# An antibody Fv against a plasmid stabilization protein

The starting design is an antibody Fv whose heavy chain (HC) and light chain (LC) both rest on a plasmid stabilization protein from Elstera cyanobacteriorum. All structures and outcomes here come from a structural model: they are plausible predictions, untested by experiment.

Target sequence: MGLAHRLLIRPVAETDLATLGDYLAARYGETVALGALSKIEHVAALITETPQLGRSLDEILQGIRCFPCGPSLIFYQVTDTAVDIVRVLDARRDWIKLLLSAL

Starting design: VH: QVQLVQSGAEVKKPGASVKLSCKASGYTFTAHPMNWVRQAPGQGLEWIGRIEPEYGETSYAQKFQGRATLTADESTSTAYMELSSLRSEDTAVYFCARLQIFGLPYSLDYWGQGTLVTVSS VL: DIQMTQSPSSLSASVGDRVTITCRASQSIFDFLNWYQQKPGKAPKLLIYAASNLESGVPSRFSGSGSGTDFTLTISSLQPEDFATYYCQQSLSTKLTFGQGTKVEIK

Predicted complex (target, then binder):
């Protein structure tokens, strides 16, 4: 069963989420910010239930997978026991550079 | 339906500047970066740069760095490309093209009709 | 910058021929490669994205293959409407680059 996976969020991904929340709250208001973060939380739960859901990007970074959530890309790795959220980056930006710099 | 409608043809003298517009409709303007590509007569496609309208971030081909300026007006869903210090070799058709970012990798899925810029003395 | 080199620069072919166009990147771009078709006086049209995926509405006689640095566009049976110029384009970098184009002409 894939239900044995737990969700881990790397510190840099927590910073990504905080930065996103602060940006959206300042520009679009707190309701929009909370809605976007809630949607990311929901998608992260779906990924945990079905870890193969995201596209494999092994050629870019060994073991990395990516799943979209609105304008955000959720990057994660899968171990036997966990789904590990590595980054949450904006699809409209140069995220390949940012993704590689986190390692 | 997605449409990109560009401003009309321009005739300019060497040393002048030109500012072209690309009005987008049929999608959320800030959801997709806008690219500018030109094509000189009988030549291939040449990428100029792109703007991401949500953050105002730009990227330019090295050849155009310092001469091209990309801007966007979210309130009118319009992207602009300004090219300064025009020369005869800048004579080309200039296209705007939307970067499709849903899914990887990205592609230019919708193109404007093109704007001819002629630079002659 | 990532350079894209197409071959050949032009070719002549007859209706019904199999046509093959190649594209080489100066560094690995994985599958971050697109193909466009352009007819005279028109804007380019996306044919293939991610090296091998047909854009909606593109006939199945078009196919793409390759990854890394070497890519191929194939037209299995050339039709009259396929006489055009074809461009590859990498999308790995935010600084997009195009191949120089391949003109497919009627023999």
């Amino acid at each position: 069963m894939g239900l044995a996976h737990r969700l881990l969020i790397r510190p840099v991904a927590e910073t990504d989420l905080a930065t996103l929340g602060d940006y959206l709250a300042a520009r679009y208001g707190e309701t929009v910010a909370l809605g976007a973060l809630s949607k990311i939380e929901h998608v992260a739960a779906l990924i945990t239930e079905t870890p193969q859901l995201g596209r494999s990007l092994d050629e870019i970074l060994q073991g990395i997978r990516c799943f979209p959530c609105g304008p955000s890309l959720i990057f994660y790795q899968v171990t036997d026991t966990a789904v590990d959220i590595v980054r949450v980056l904006d699809a409209r930006r140069d995220w390949i550079k940012l993704l590689l710099s986190a390692l | 339906q997605v449409q990109l409608v560009q401003s009309g043809a321009e005739v300019k003298k060497p040393g002048a500047s030109v500012k072209l517009s690309c009005k987008a409709s049929g999608y959320t303007f800030t959801a997709h970066p806008m690219n500018w590509v030109r094509q000189a007569p009988g030549q291939g496609l040449e990428w100029i740069g792109r703007i991401e309208p949500e953050y105002g971030e730009t990227s330019y081909a090295q050849k155009f760095q310092g001469r091209a300026t990309l801007t966007a007006d979210e309130s009118t869903s319009t992207a602009y490309m300004e090219l300064s210090s025009l020369r005869s070799e800048d004579t080309a058709v200039y296209f705007c093209a939307r970067l499709q970012i849903f899914g990887l990798p990205y592609s230019l899925d919708y193109w404007g009709q093109g704007t001819l810029v002629t630079v002659s003395s | 910058d990532i350079q894209m080199t197409q071959s050949p620069s032009s070719l002549s072919a007859s209706v019904g021929d199999r046509v093959t166009i190649t594209c080489r990147a100066s560094q690995s771009i994985f599958d971050f490669l697109n193909w466009y078709q352009q007819k005279p006086g028109k804007a380019p049209k996306l044919l293939i994205y991610a090296a091998s995926n047909l854009e909606s509405g593109v006939p199945s006689r078009f196919s793409g293959s390759g990854s890394g640095t070497d890519f191929t566009l194939t037209i299995s049976s050339l039709q009259p409407e396929d006489f055009a110029t074809y461009y590859c384009q990498q999308s790995l970098s935010t600084k997009l680059t195009f191949g120089q184009g391949t003109k497919v002409e009627i023999k």

Numbering is sequential along each chain, and residues without an HC or LC label belong to the target. The HC surrounds the loop carrying Arg92 and Arg93, largely with acidic side chains, and reaches helical Tyr23, Arg27 and Tyr28. Its CDR-H3 lies against Ala91, Leu57 and Trp95. The LC meets Arg55, Glu59, Ile60, Asp94 and Ile96. Each round applies one or more swaps to the parent, the best design so far.

## The arginine loop and CDR-L1

Q: What happens with HC Thr30 to Gln, HC Glu54 to Phe and LC Thr94 to Arg?

A: Predicted binding is much weaker. The model cannot place this variant reliably, so its contacts are unknown. In the parent, HC Thr30 hydrogen-bonds through its backbone to Arg92, LC Thr94 touches Asp94, and HC Glu54 bridges to Arg27 and Arg92 while hydrogen-bonding to Tyr23 and Tyr28. Phenylalanine cannot supply those polar bonds, a plausible cost.

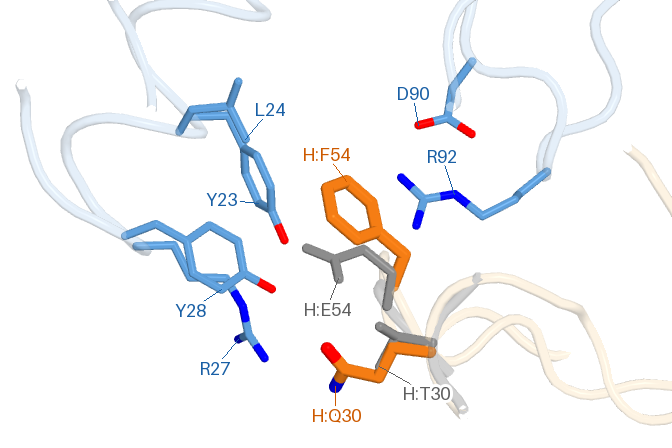
HC Glu54 to Phe and HC Thr30 to Gln, overlaid on the parent's pose near Tyr23, Arg27, Tyr28 and Arg92, with old side chains gray, new ones orange and target residues blue. Only one of the repeated predictions is pictured each time, with dashes for its possible hydrogen bonds; the text counts only contacts that most of the models share.

Q: What about HC Glu52 to Lys, LC Phe30 to Pro and LC Asp31 to Glu?

A: These swaps are predicted to diminish binding sharply, and no trustworthy pose emerges. Lysine replaces the acid paired with Arg92, inviting repulsion, while proline removes the ring lying on Glu59 and Ile60. Glutamate keeps the charge that faced Arg55, but reaches farther. Any could contribute.

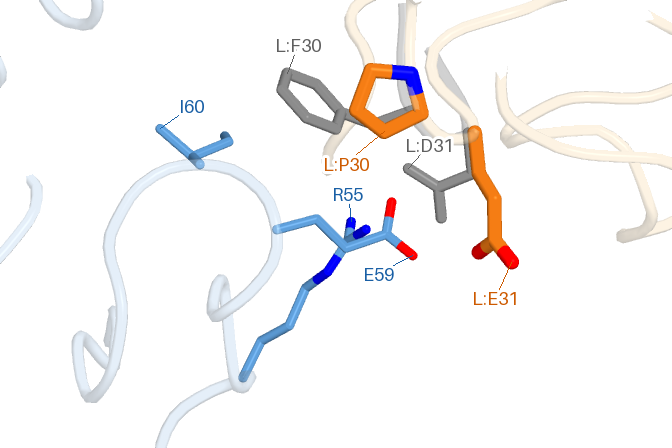
LC Phe30 to Pro and LC Asp31 to Glu, overlaid on the parent's pose beside Arg55, Glu59 and Ile60.

Q: How does LC Phe32 to Trp fare alone?

A: It is expected to enhance affinity. Phenylalanine touches Ile60, whereas tryptophan also reaches Trp95, probably burying more nonpolar surface. This variant becomes the parent.

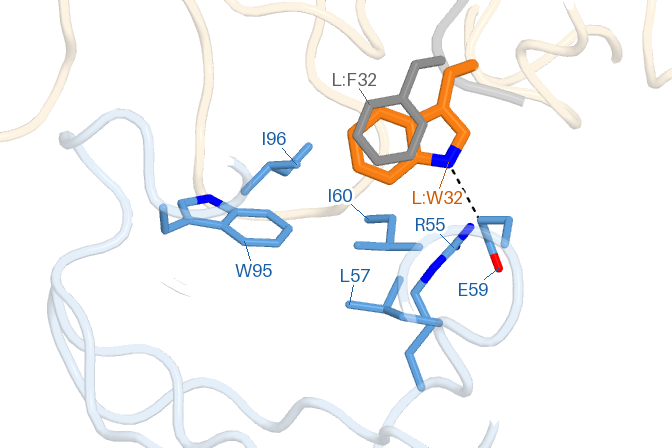
LC Phe32 to Trp near Ile60 and Trp95.

## CDR-H3 and the Trp95 surface

Q: What follows from HC Ile101 to Leu with HC Leu104 to Asp?

A: Predicted binding is far weaker, with no dependable pose. HC Ile101 had covered Ala91 and Arg92, and HC Leu104 had nestled against Arg55, Leu57 and Trp95. Putting a charge into that largely greasy site seems the likelier problem.

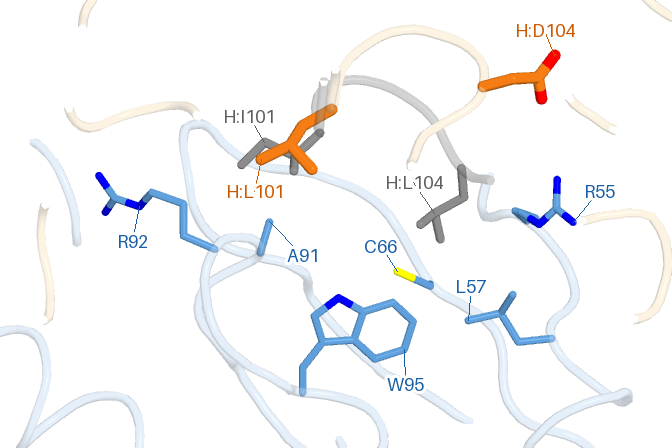
HC Ile101 to Leu and HC Leu104 to Asp, overlaid on the parent's pose near Leu57, Ala91, Arg92 and Trp95.

Q: And HC Tyr106 to Phe with LC Phe30 to Leu?

A: The pair is expected to reduce affinity. HC Phe106 rests on Ala91 but lacks tyrosine's hydrogen bonds to the Ala91 backbone and Trp95. LC Leu30 keeps Glu59 and adds Ile60. Meanwhile, HC Leu104 trades Leu57 and Trp95 for Cys66, so altered packing may also matter.

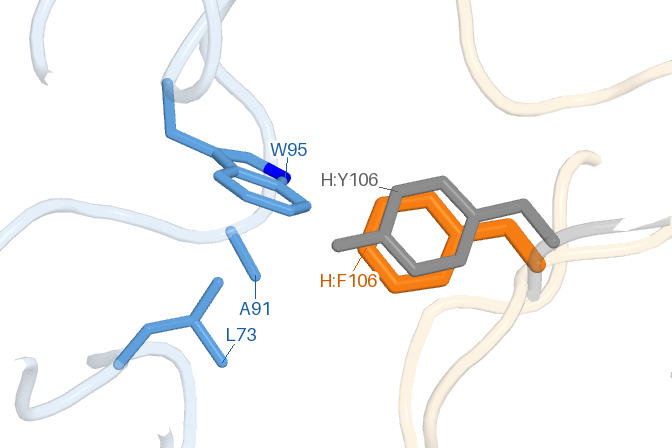
HC Tyr106 to Phe beside Ala91 and Trp95.

## Around Arg93, Asp94 and Arg55

Q: What comes of HC Glu57 to Asp and LC Thr94 to Ile?

A: Predicted binding is stronger, and both swaps carry forward. The shorter acid keeps its salt bridge to Arg93, while isoleucine stays against Asp94 without threonine's hydrogen bond. These contacts do not explain the gain.

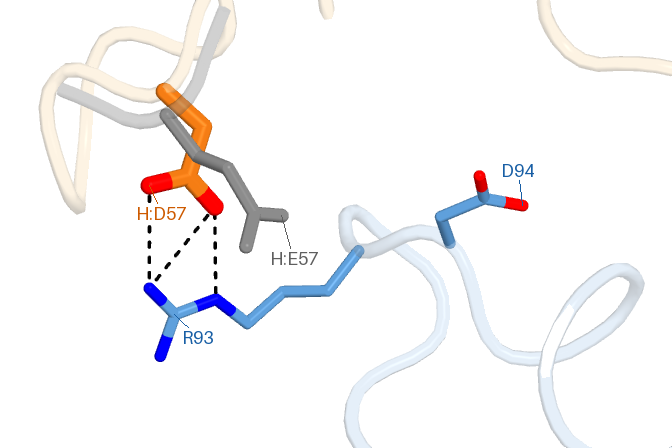
HC Glu57 to Asp near Arg93 and Asp94.

Q: How do HC Pro33 to Ala and LC Trp32 to Thr compare?

A: They are expected to reduce affinity greatly. Proline had leaned on Arg92, and tryptophan on Trp95 and Ile96. Neither smaller replacement keeps a consistent hold on the target, suggesting that bulk matters at one or both sites.

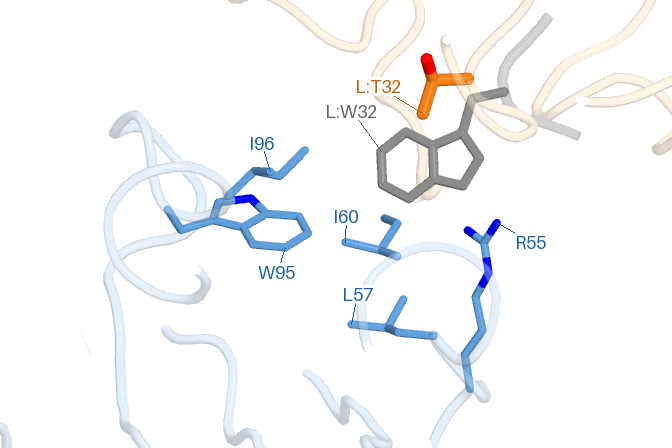
LC Trp32 to Thr near Ile60, Trp95 and Ile96.

Q: What about HC Arg50 to Lys, LC Asp31 to Lys and LC Ile94 to Tyr?

A: This combination is predicted to diminish binding. HC Lys50 bridges to Asp94 but gives up arginine's hydrogen bond to the Arg92 backbone. LC Lys31 loses the Arg55 salt bridge, and LC Tyr94 still touches Asp94. The new charge pair apparently fails to repay the losses.

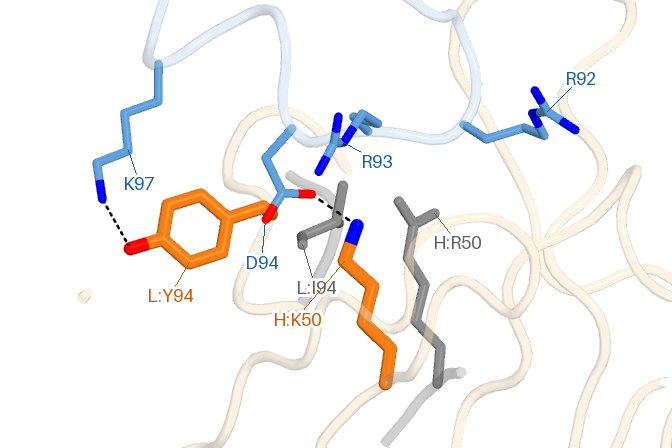
LC Ile94 to Tyr and HC Arg50 to Lys around Arg92 and Asp94.

Q: What results from HC Leu104 to Tyr with HC Tyr106 to Phe?

A: Predicted binding is weaker. HC Tyr104 hydrogen-bonds to Arg55 and Glu59 and touches Leu57, but leaves Trp95. HC Phe106 meets Trp95 without tyrosine's hydrogen bonds. New polar contacts are no guarantee of improvement, perhaps because they must first displace water.

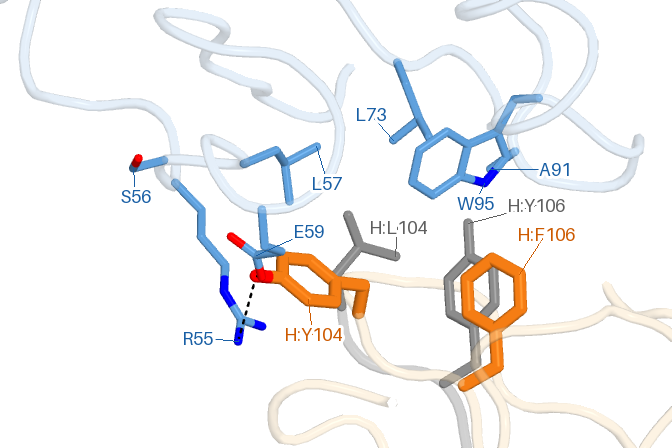
HC Leu104 to Tyr and HC Tyr106 to Phe among Arg55, Glu59, Ala91 and Trp95.

Q: How does HC Pro105 to Glu do alongside LC Asp31 to Arg?

A: Together they are expected to reduce affinity. Glutamate turns proline's contact with Arg55 into a salt bridge, but LC Arg31 replaces the existing bridge with a nearby positive charge. Repulsion, or losing proline's stiffness, may outweigh the new pairing.

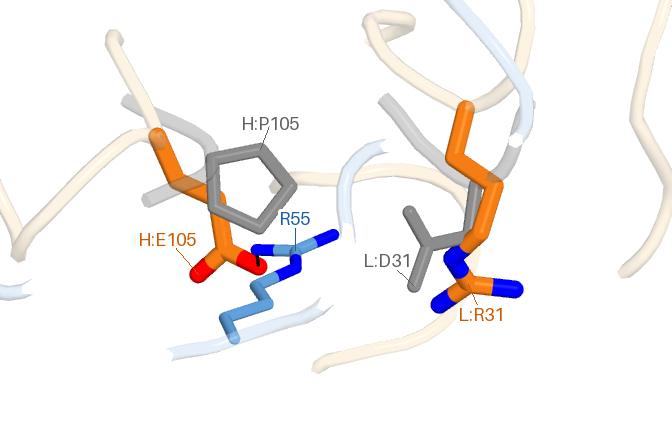
LC Asp31 to Arg and HC Pro105 to Glu beside Arg55.

## The helical side and the hydrophobic patch

Q: What do HC Tyr55 to Ile, HC Tyr106 to Lys and LC Ile94 to Gln bring?

A: Predicted binding is much weaker. HC Ile55 keeps Tyr23 but loses Arg93 and Asp90, including the hydrogen bond to the latter. HC Lys106 only grazes Trp95 and Ile96, without tyrosine's bonds. LC Gln94 still meets Asp94, making the lost rings the likelier cause.

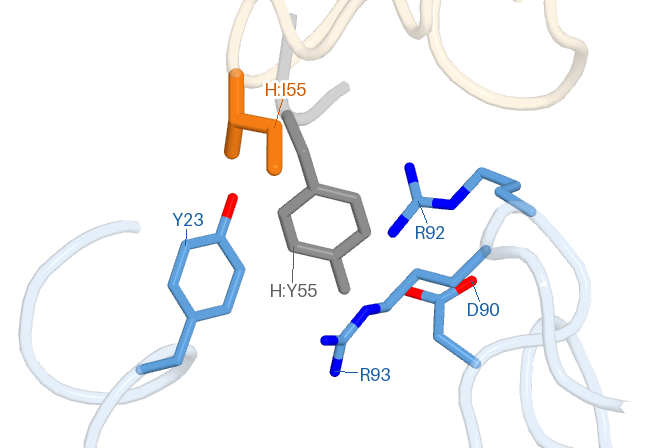
HC Tyr55 to Ile near Tyr23, Asp90 and Arg93.

Q: And LC Phe30 to Met by itself?

A: Predicted binding is essentially unchanged, so the parent stays. Methionine covers Glu59 and Ile60 as phenylalanine does, suggesting that a ring is optional here.

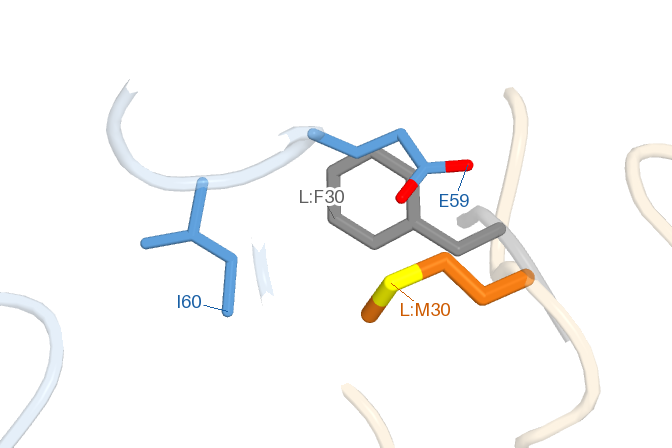
LC Phe30 to Met against Glu59 and Ile60.

Q: What happens with HC Thr30 to Gln and HC Glu54 to Gln?

A: The pair is predicted to diminish binding severely. HC Gln30 preserves the backbone bond to Arg92. HC Gln54 still hydrogen-bonds to Tyr23 and Tyr28, but cannot form the Arg27 salt bridge. Charge probably matters here, although both rounds that remove it also introduce HC Gln30.

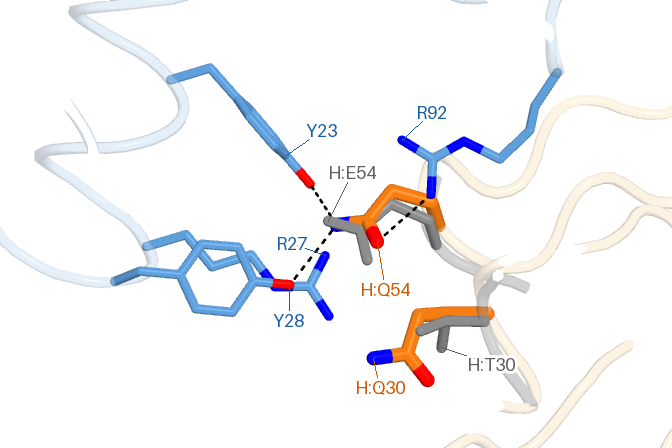
HC Glu54 to Gln and HC Thr30 to Gln among Tyr23, Arg27, Tyr28 and Arg92.

Q: How does HC Ile101 to Pro fare?

A: Predicted binding is weaker. Proline retains Arg92 but loses Ala91, and HC Glu54 drops a backbone hydrogen bond to Arg27. Shorter reach or a constrained loop could be responsible.

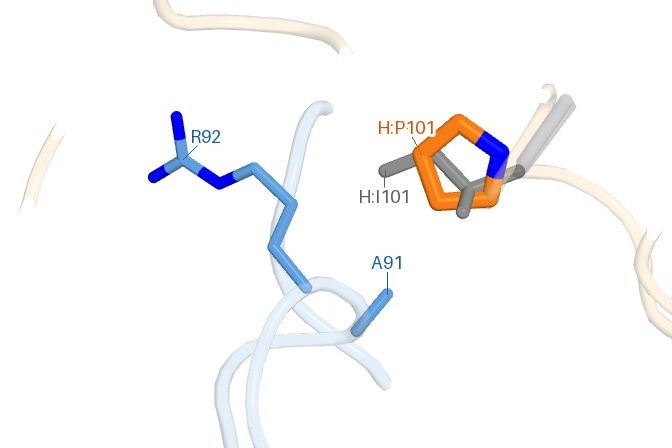
HC Ile101 to Pro beside Ala91 and Arg92.

Q: What about HC Tyr106 to His, LC Phe30 to Met and LC Trp32 to Phe?

A: This set is predicted to boost binding and becomes the parent. Histidine rests on Ala91 without tyrosine's hydrogen bonds, so those are evidently dispensable. LC Met30 adds Leu57 to Glu59 and Ile60, LC Phe32 trades Ile96 for Leu57 while keeping Trp95, and HC Leu104 gains Leu73. Since methionine alone made little difference and tryptophan earlier beat phenylalanine, the gain may come from histidine or from joint repacking.

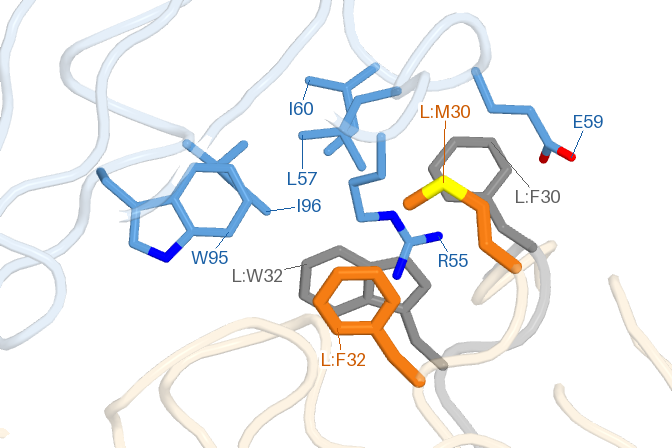
LC Trp32 to Phe and LC Phe30 to Met near Leu57, Glu59, Ile60 and Trp95.

Q: What does LC Leu92 to Ala do?

A: It is expected to reduce affinity. Leucine sits against Ile96, which alanine scarcely reaches, so the loss probably reflects weaker hydrophobic contact.

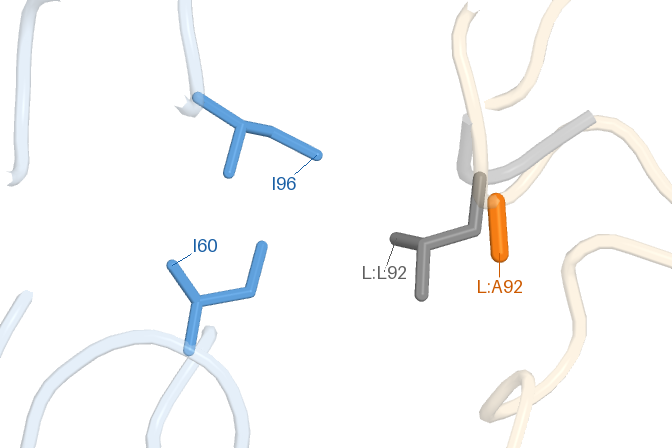
LC Leu92 to Ala near Ile60 and Ile96.

Q: And HC Leu104 to Ile, LC Asp31 to Trp and LC Ile94 to His?

A: Predicted binding is far weaker. HC Ile104 keeps Leu73 but exchanges Trp95 for Cys66. LC Trp31 lies on Arg55 and Leu57 at the price of the salt bridge, while LC His94 remains against Asp94. Losing Trp95, the bridge or both could explain it.

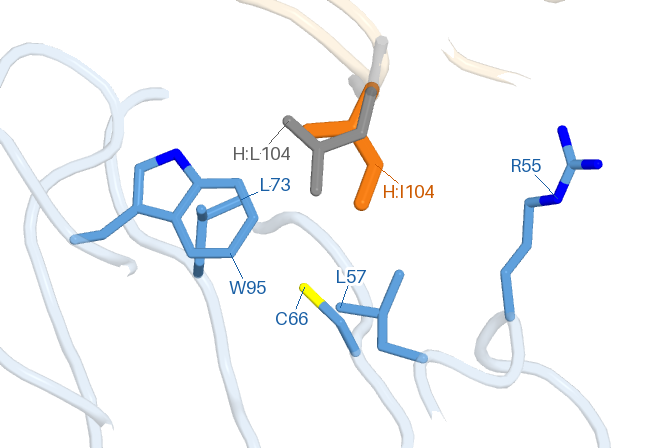
HC Leu104 to Ile among Cys66, Leu73 and Trp95.

## The whole interface

The best design comes from round 15, with a confidently modelled interface and much stronger predicted binding than the start. It carries HC Asp57, HC His106, LC Met30 and LC Ile94, while LC position 32 has returned to phenylalanine.

Final design: VH: QVQLVQSGAEVKKPGASVKLSCKASGYTFTAHPMNWVRQAPGQGLEWIGRIEPEYGDTSYAQKFQGRATLTADESTSTAYMELSSLRSEDTAVYFCARLQIFGLPHSLDYWGQGTLVTVSS VL: DIQMTQSPSSLSASVGDRVTITCRASQSIMDFLNWYQQKPGKAPKLLIYAASNLESGVPSRFSGSGSGTDFTLTISSLQPEDFATYYCQQSLSIKLTFGQGTKVEIK

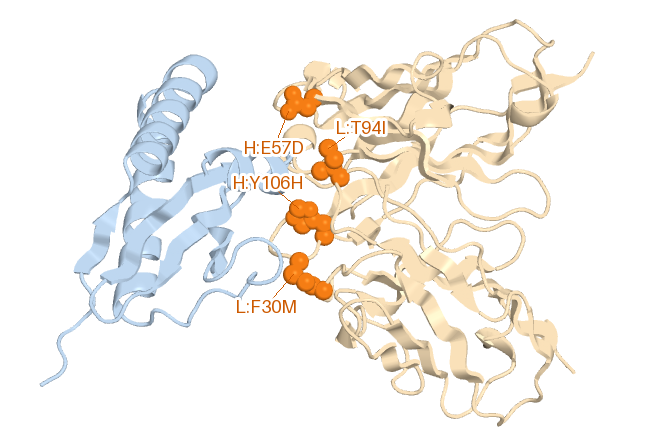
The final complex, with the target pale blue, the binder pale orange and side chains that differ from the start as orange spheres.

The predictions favor acids facing the target's arginines: HC Glu52 by Arg92, HC Glu54 by Arg27, HC Asp57 by Arg93 and LC Asp31 by Arg55. HC Arg50 and Tyr55 add hydrogen bonds to the Arg92 backbone and Asp90. They also favor nonpolar cover, with HC Ile101 on Ala91, HC Leu104 on Leu73 and Trp95, an aromatic LC residue 32 on Trp95, and LC Leu92 on Ile96. LC position 30 accepts methionine or phenylalanine, and HC position 106 does best with histidine in the final combination.

They disfavor shrinking HC Ile101 or LC Leu92, each tested alone. On the less direct evidence of combined swaps, they also disfavor removing or reversing those acidic charges, replacing HC Leu104 or Tyr55, and putting a small residue at LC position 32.